The target is methylmalonyl-CoA epimerase from Chlorobiales.

Target sequence: MLVRIDHVAIAVRSIDAALATFSQLLGTEVLRITIEELPQHHVRVAFLSLGETRIEFLEPLSAQSPVAKFLDKHGEGLHHLAFASTNLEQDLHAAQKHGFQALSAPMRGAEQALVSFLHPKDLHGVLVELLEKAKPDLPPTA

Starting minibinder: SEEEEKERDERYLDYFQDALFLISASVSESGDKKGGKKSFKVLKEAAKKNLKSEDNLKLLLKMADEKMDELFNN

Co-folded model of the target and the binder:
Amino acid sequence: MLVRIDHVAIAVRSIDAALATFSQLLGTEVLRITIEELPQHHVRVAFLSLGETRIEFLEPLSAQSPVAKFLDKHGEGLHHLAFASTNLEQDLHAAQKHGFQALSAPMRGAEQALVSFLHPKDLHGVLVELLEKAKPDLPPTA
Amino acid sequence: SEEEEKERDERYLDYFQDALFLISASVSESGDKKGGKKSFKVLKEAAKKNLKSEDNLKLLLKMADEKMDELFNN
């Protein structure tokens, strides 16, 4: 089941610059930020948490990155919208049954989440990600 | 128009090429060859359904086959 918007992704040339800009807009007091490099994807990713959802900044690590191609064609800007799934394989199958076009089977992305993207042709030009977060095992409370 | 359809086909090709890269990166990082083969199959079928230009489809399928050979045959 798709249960919330997980994040809005923005392609940027510099995560540091983007964080500085958005800190001015949002105020600095309560921002939770995580940063991860994905060398095989040639991208650096920063998540900026805002309540129950997040902004994801995508910075290319090389010209080979699809984010670099996006920046060359479009400049900085909105890249994709992601929905949180409780069961990606099931939700992806349901989307395909309704005629949405998956671009892959479930695969690993940032934070070891399972992800798949839907082609924007059936989504009013929006690239949509379906994402199932890896669930940490919680230790038993004493 | 024919020009509008050609421009749409090229935009769609861009998304397929990006997906090809992302699948390759995920396989390289995770080592999941079985999941990778499933993803390339999904990608190729999606391209066949959605790319109207035979040249664009042939290009994408060739790129996918070359990447699969690199990832799975060595």
């Amino acid at each position: 089941m798709l249960v919330r918007i997980d994040h809005v992704a923005i392609a940027v040339r510099s995560i540091d610059a983007a964080l500085a800009t958005f800190s001015q807009l949002l105020g600095t007091e309560v921002l939770r930020i995580t940063i991860e490099e994905l060398p095989q994807h040639h991208v650096r990713v920063a998540f900026l948490s805002l309540g129950e959802t997040r902004i994801e900044f995508l910075e290319p690590l090389s010209a080979q990155s699809p984010v670099a191609k996006f920046l060359d064609k479009h400049g900085e800007g909105l890249h994709h919208l992601a929905f949180a799934s409780t069961n990606l394989e099931q939700d992806l199958h349901a989307a395909q049954k309704h005629g949405f076009q998956a671009l892959s089977a479930p695969m690993r992305g940032a934070e070891q989440a399972l992800v798949s993207f839907l082609h924007p042709k059936d989504l009013h030009g929006v690239l949509v990600e379906l994402l199932e977060k890896a669930k940490p095992d919680l230790p038993p409370t004493a | 128009s024919e020009e509008e359809e050609k421009e749409r086909d090229e935009r769609y090709l861009d998304y397929f090429q990006d997906a090809l890269f992302l699948i390759s990166a995920s396989v390289s990082e995770s080592g999941d060859k079985k999941g990778g083969k499933k993803s390339f199959k999904v990608l190729k079928e999606a391209a066949k359904k959605n790319l109207k230009s035979e040249d664009n489809l042939k290009l994408l399928l060739k790129m996918a086959d070359e990447k699969m050979d690199e990832l799975f045959n060595n």

All the structures and binding effects described here are predicted by computation, and none has been measured.

The first variant, I23G in helix 1 of the binder, is a far poorer predicted binder than the starting design. I23 rests against target S104 and M107, whereas with glycine the binder cannot be placed reliably on the target. Glycine both removes a branched hydrophobic side chain and tends to loosen a helix, and either effect could be responsible. The starting design remains the baseline.

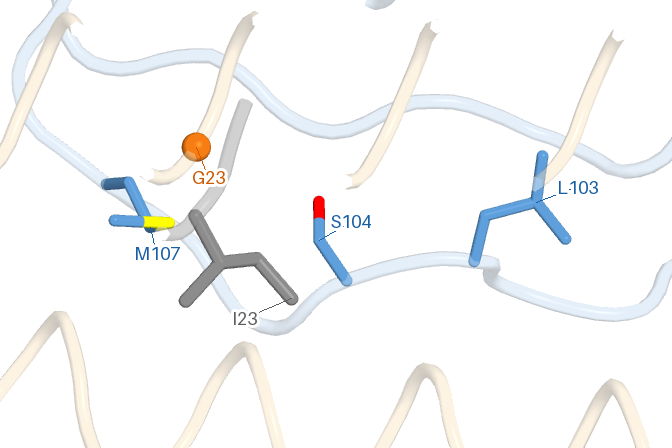
I23G beside target L103, S104 and M107, with the old side chain in gray, the new residue in orange and the target's residues in blue. The close-ups each come from a single predicted structure, whose polar contacts are dashed; the text follows the consensus of the predictions, so the two can differ.

D14A, earlier in the same helix, also gives a much poorer predicted binder. The aspartate forms a salt bridge with target K73, while alanine makes no lasting contact. Binder D18 also loses its salt bridge to target K69, and binder E29 comes away from target Q40, which suggests that the charge pair at position 14 helps seat the whole helix.

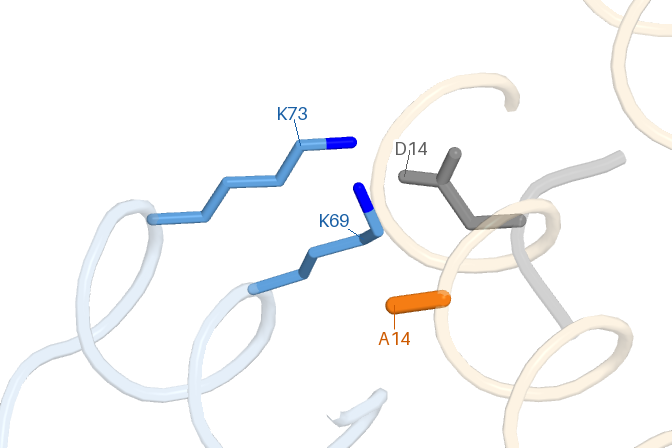
D14A with target lysines K69 and K73.

With S26D, further along helix 1, the design is a poorer predicted binder. Aspartate keeps what serine has, lying against target M107 and hydrogen bonding to the backbone of R108. The differences are in its neighbours: binder L22 picks up target H41 and M107, but binder I23 loses M107, and binder A25 and E29 both let go of H41. Accommodating the carboxylate may shift the helix into a less favorable fit.

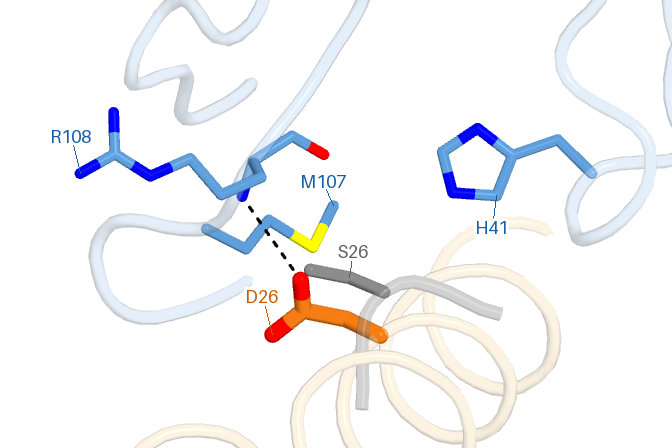
S26D among target H41, M107 and R108.

In helix 2, S39Q makes a far poorer predicted binder. The serine sits against target S104 and hydrogen bonds to the backbone of A105, and the glutamine variant finds no convincing binding position. Glutamine can form hydrogen bonds too, but it is probably too long for such a close approach to the target's main chain.

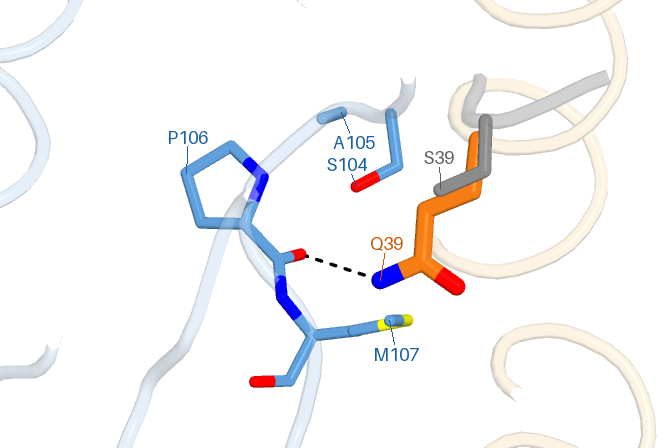
S39Q alongside target S104, A105, P106 and M107.

Back in helix 1, A19Y is a much poorer predicted binder than the baseline. The alanine methyl group meets target L103, and with tyrosine in its place there is no dependable model of the complex. The likely reading is that the helix lies too close to the target here to admit a large side chain.

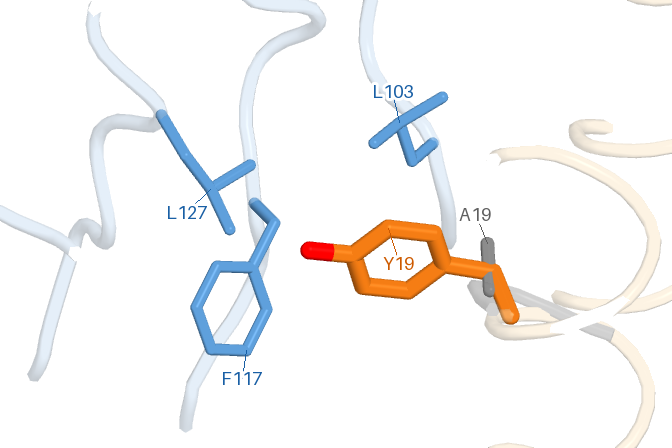
A19Y with target L103, F117 and L127.

The swap L59K, in helix 3, yields a better predicted binder. Neither leucine nor lysine makes a persistent contact with the target, so the interface does not explain the gain. A charged side chain might simply suit this part of the binder's own surface, though that is conjecture. L59K is carried forward as the new baseline.

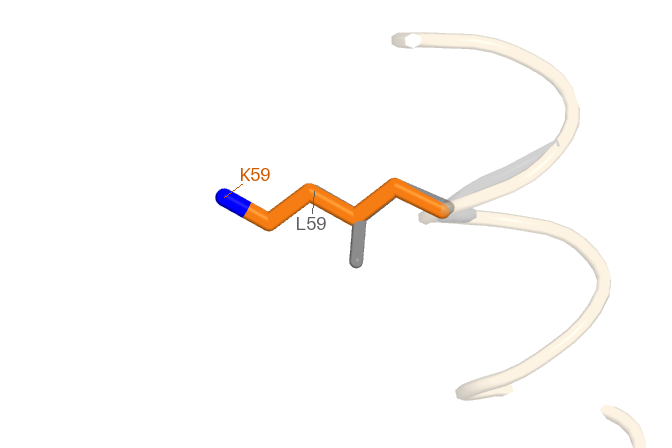
L59K, with no target residue near enough to be drawn.

On that background, F21K in helix 1 is a far poorer predicted binder. The phenylalanine ring lies across target H41, H42, Q64 and P66. Lysine still reaches P66 and adds a hydrogen bond to the backbone of Q64, but it gives up the histidines. That polar contact seems a poor exchange for a broad aromatic face.

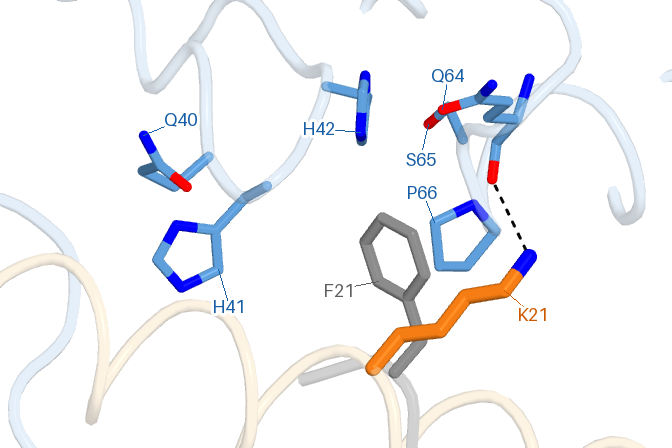
F21K near target H41, H42, Q64 and P66.

F21I, at the same position, is also a poorer predicted binder, though by a smaller margin. Of the ring's partners, isoleucine retains only target P66, and a salt bridge gained between binder D14 and target K69 does not make up the difference. Hydrophobic character appears to help, but a short branched chain cannot span the surface that the ring covers.

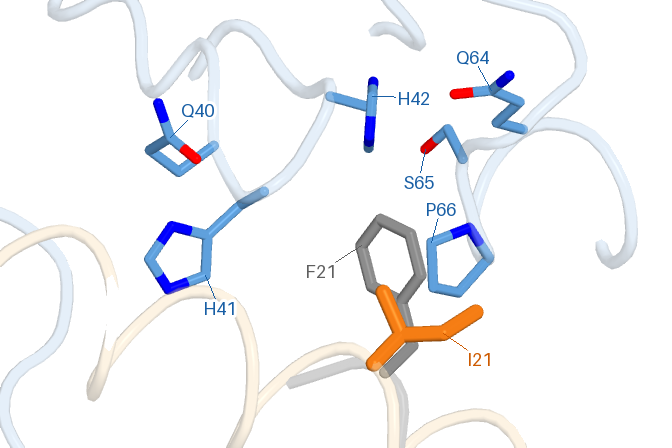
F21I with target H41, H42, Q64 and P66 around it.

F21Q leaves the design a much poorer predicted binder than the baseline. Like lysine, glutamine touches target P66 and hydrogen bonds to the Q64 backbone while losing H41 and H42. Since a neutral polar side chain also fares badly, the missing ring is a likelier explanation than lysine's charge. F21 stays.

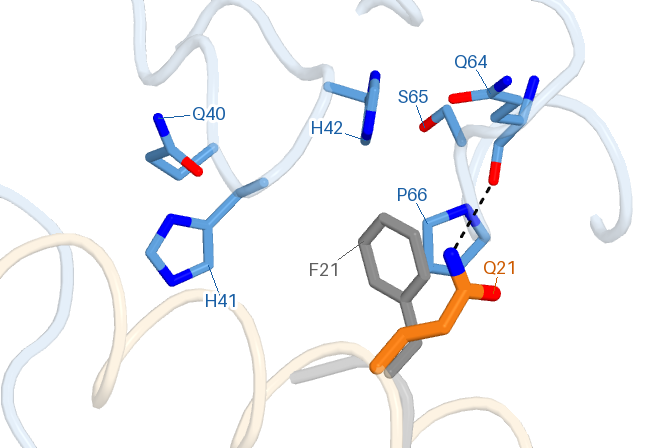
F21Q shown with target H41, H42, Q64 and P66.

The helix 1 swap A19Q produces a far poorer predicted binder. The close fit of alanine against target L103 again gives way to a complex with no reliable arrangement. Flexible glutamine and aromatic tyrosine are both much larger than alanine, so lack of room is the simplest inference, although both also bring a polar group toward a hydrophobic patch.

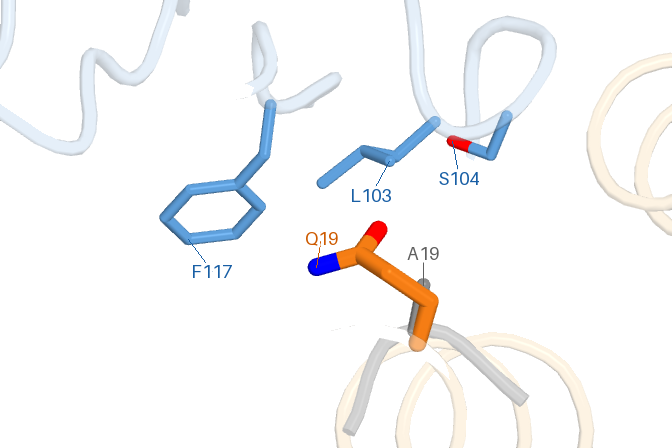
A19Q laid onto the earlier design's pose, with target L103, S104 and F117.

Q17L, also in helix 1, is neither a better nor a poorer predicted binder. Glutamine only grazes target K69, and leucine does the same. The position seems to lie at the rim of the interface, where extra hydrophobic surface has little to bury itself against. The baseline keeps Q17.

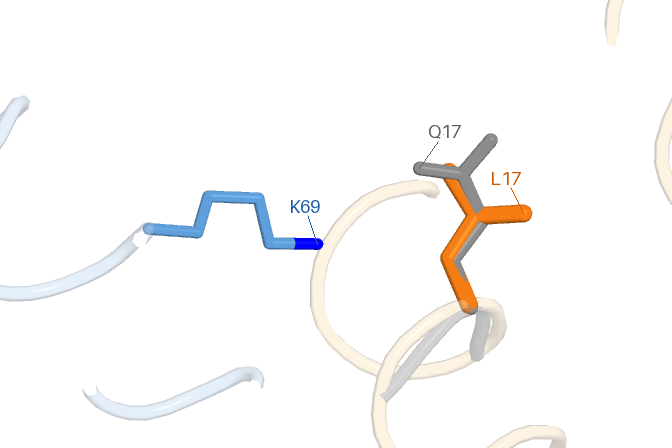
Q17L next to target K69.

V42F in helix 2 gives about as good a predicted binder as the baseline. Valine contacts target A102 and S104, and phenylalanine keeps both while extending to A105. There is apparently room for a ring here, but the added contact brings no clear benefit, and the swap is not kept.

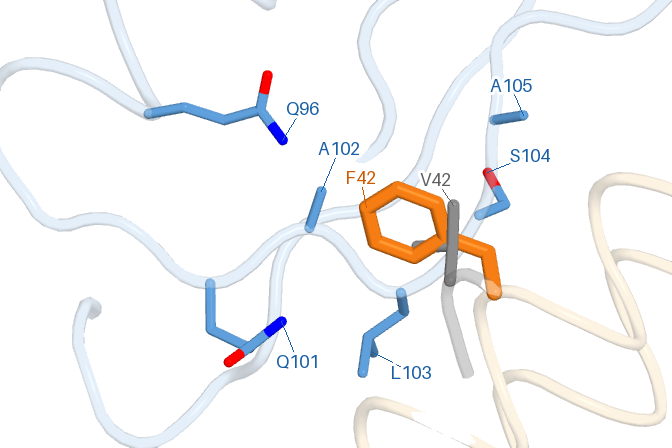
V42F beside target Q96 and the stretch from Q101 to A105.

D18E, in helix 1, is a poorer predicted binder. Aspartate leans on target P66 and forms a salt bridge with K69. Glutamate holds on to P66 but trades the salt bridge for a hydrogen bond to target H79. The charge is unchanged, so the extra methylene presumably carries the carboxylate away from its more useful partner.

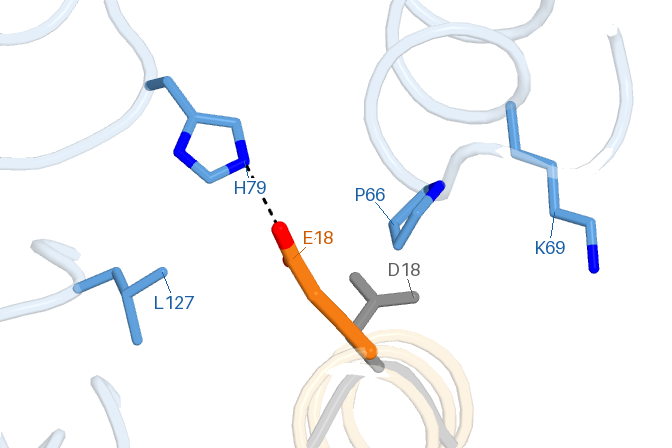
D18E among target P66, K69, H79 and L127.

Toward the start of helix 1, Y12V makes the design a poorer predicted binder. Tyrosine lies against target H119 and K121, whereas valine just brushes H119. An aromatic ring is well suited to covering a histidine and the aliphatic stem of a lysine, and valine probably lacks the reach.

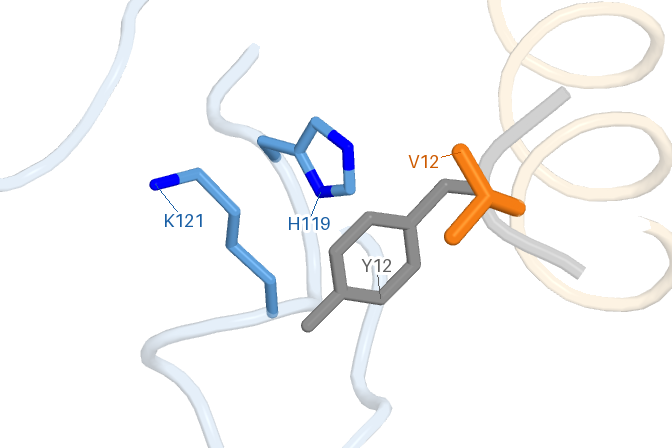
Y12V with target H119 and K121.

E29R, near the far end of helix 1, is a better predicted binder than the baseline. Glutamate touches target Q40 and hydrogen bonds to H41. Arginine takes a different set of partners, forming salt bridges with target E36 and E56 and lying against L38 and A110. Its long chain and positive tip seem well matched to a site where acids sit beside nonpolar residues, and which would tend to repel glutamate. E29R joins L59K in the baseline.

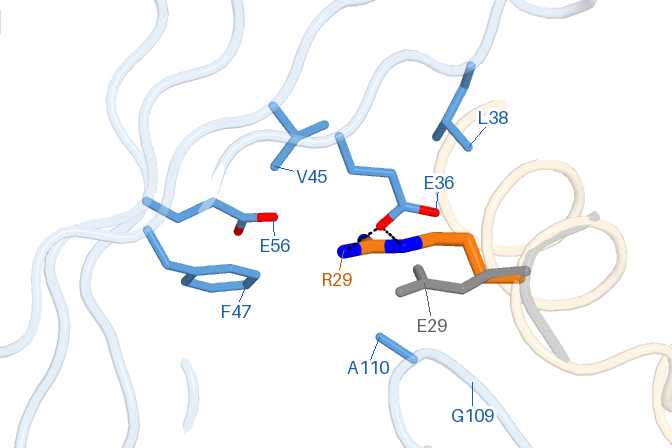
E29R with the old binder laid onto the new pose, showing target E36, L38, V45, F47, E56, G109 and A110.

With M68E in helix 3, the design is an essentially unchanged predicted binder. Neither methionine nor glutamate has a stable contact with the target, which is consistent with the lack of effect, and M68 is retained.

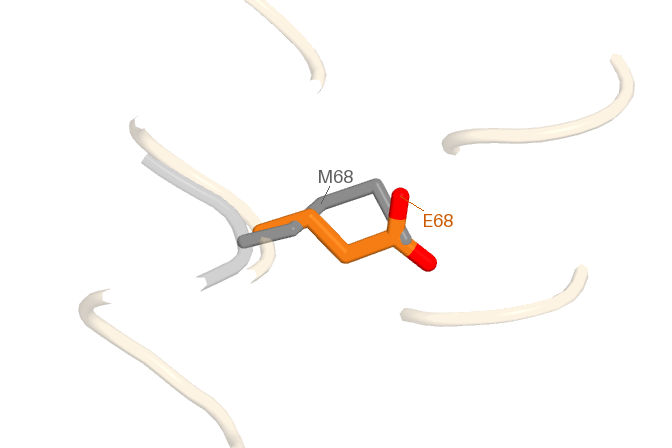
M68E, with no target residue close enough to appear.

The best design overall is E29R+L59K, a far better predicted binder than the starting design, and its interface is modelled with confidence.

Final sequence: SEEEEKERDERYLDYFQDALFLISASVSRSGDKKGGKKSFKVLKEAAKKNLKSEDNLKKLLKMADEKMDELFNN

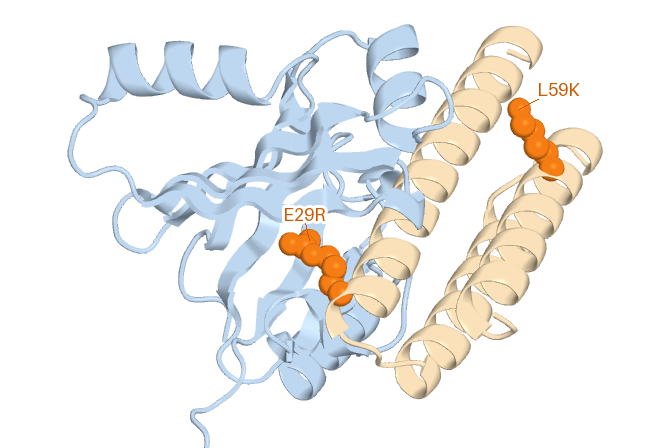
The whole final complex, with the target in pale blue, the binder in pale orange and the side chains of E29R+L59K as orange spheres.

The predictions favor a binder whose helix 1 carries most of the interface, with a nonpolar middle and charged residues on either side. Position 21 does best with an aromatic ring, which in the final model has shifted to lie against target V43, P66, V67 and H79. Position 23 favors a hydrophobic side chain against target S104, M107 and F117, position 19 a small one against target L103, and position 12 a ring that reaches target H119 and K121. Binder Y15, F16 and L22 add to this surface, although no swap tests them.

For charge, the predictions favor an acid at position 14, facing target K73, and arginine at position 29, reaching target E36 and E56. Aspartate is preferred to glutamate at position 18, though that comparison precedes E29R, and D18 has no steady contact in the final model. Serine is favored at position 26, beside target M107, and at position 39 in helix 2, where it bonds to the backbone of target A105.

The swaps to avoid, by these predictions, are those that add bulk at 19 or 39, put an acid at 26, strip the side chain from 14 or 23, or replace the rings at 12 and 21 with nonaromatic side chains. Positions 17, 42 and 68 tolerate the swaps tried without gaining from them, while lysine at 59 improves predicted binding for a reason the contacts do not reveal.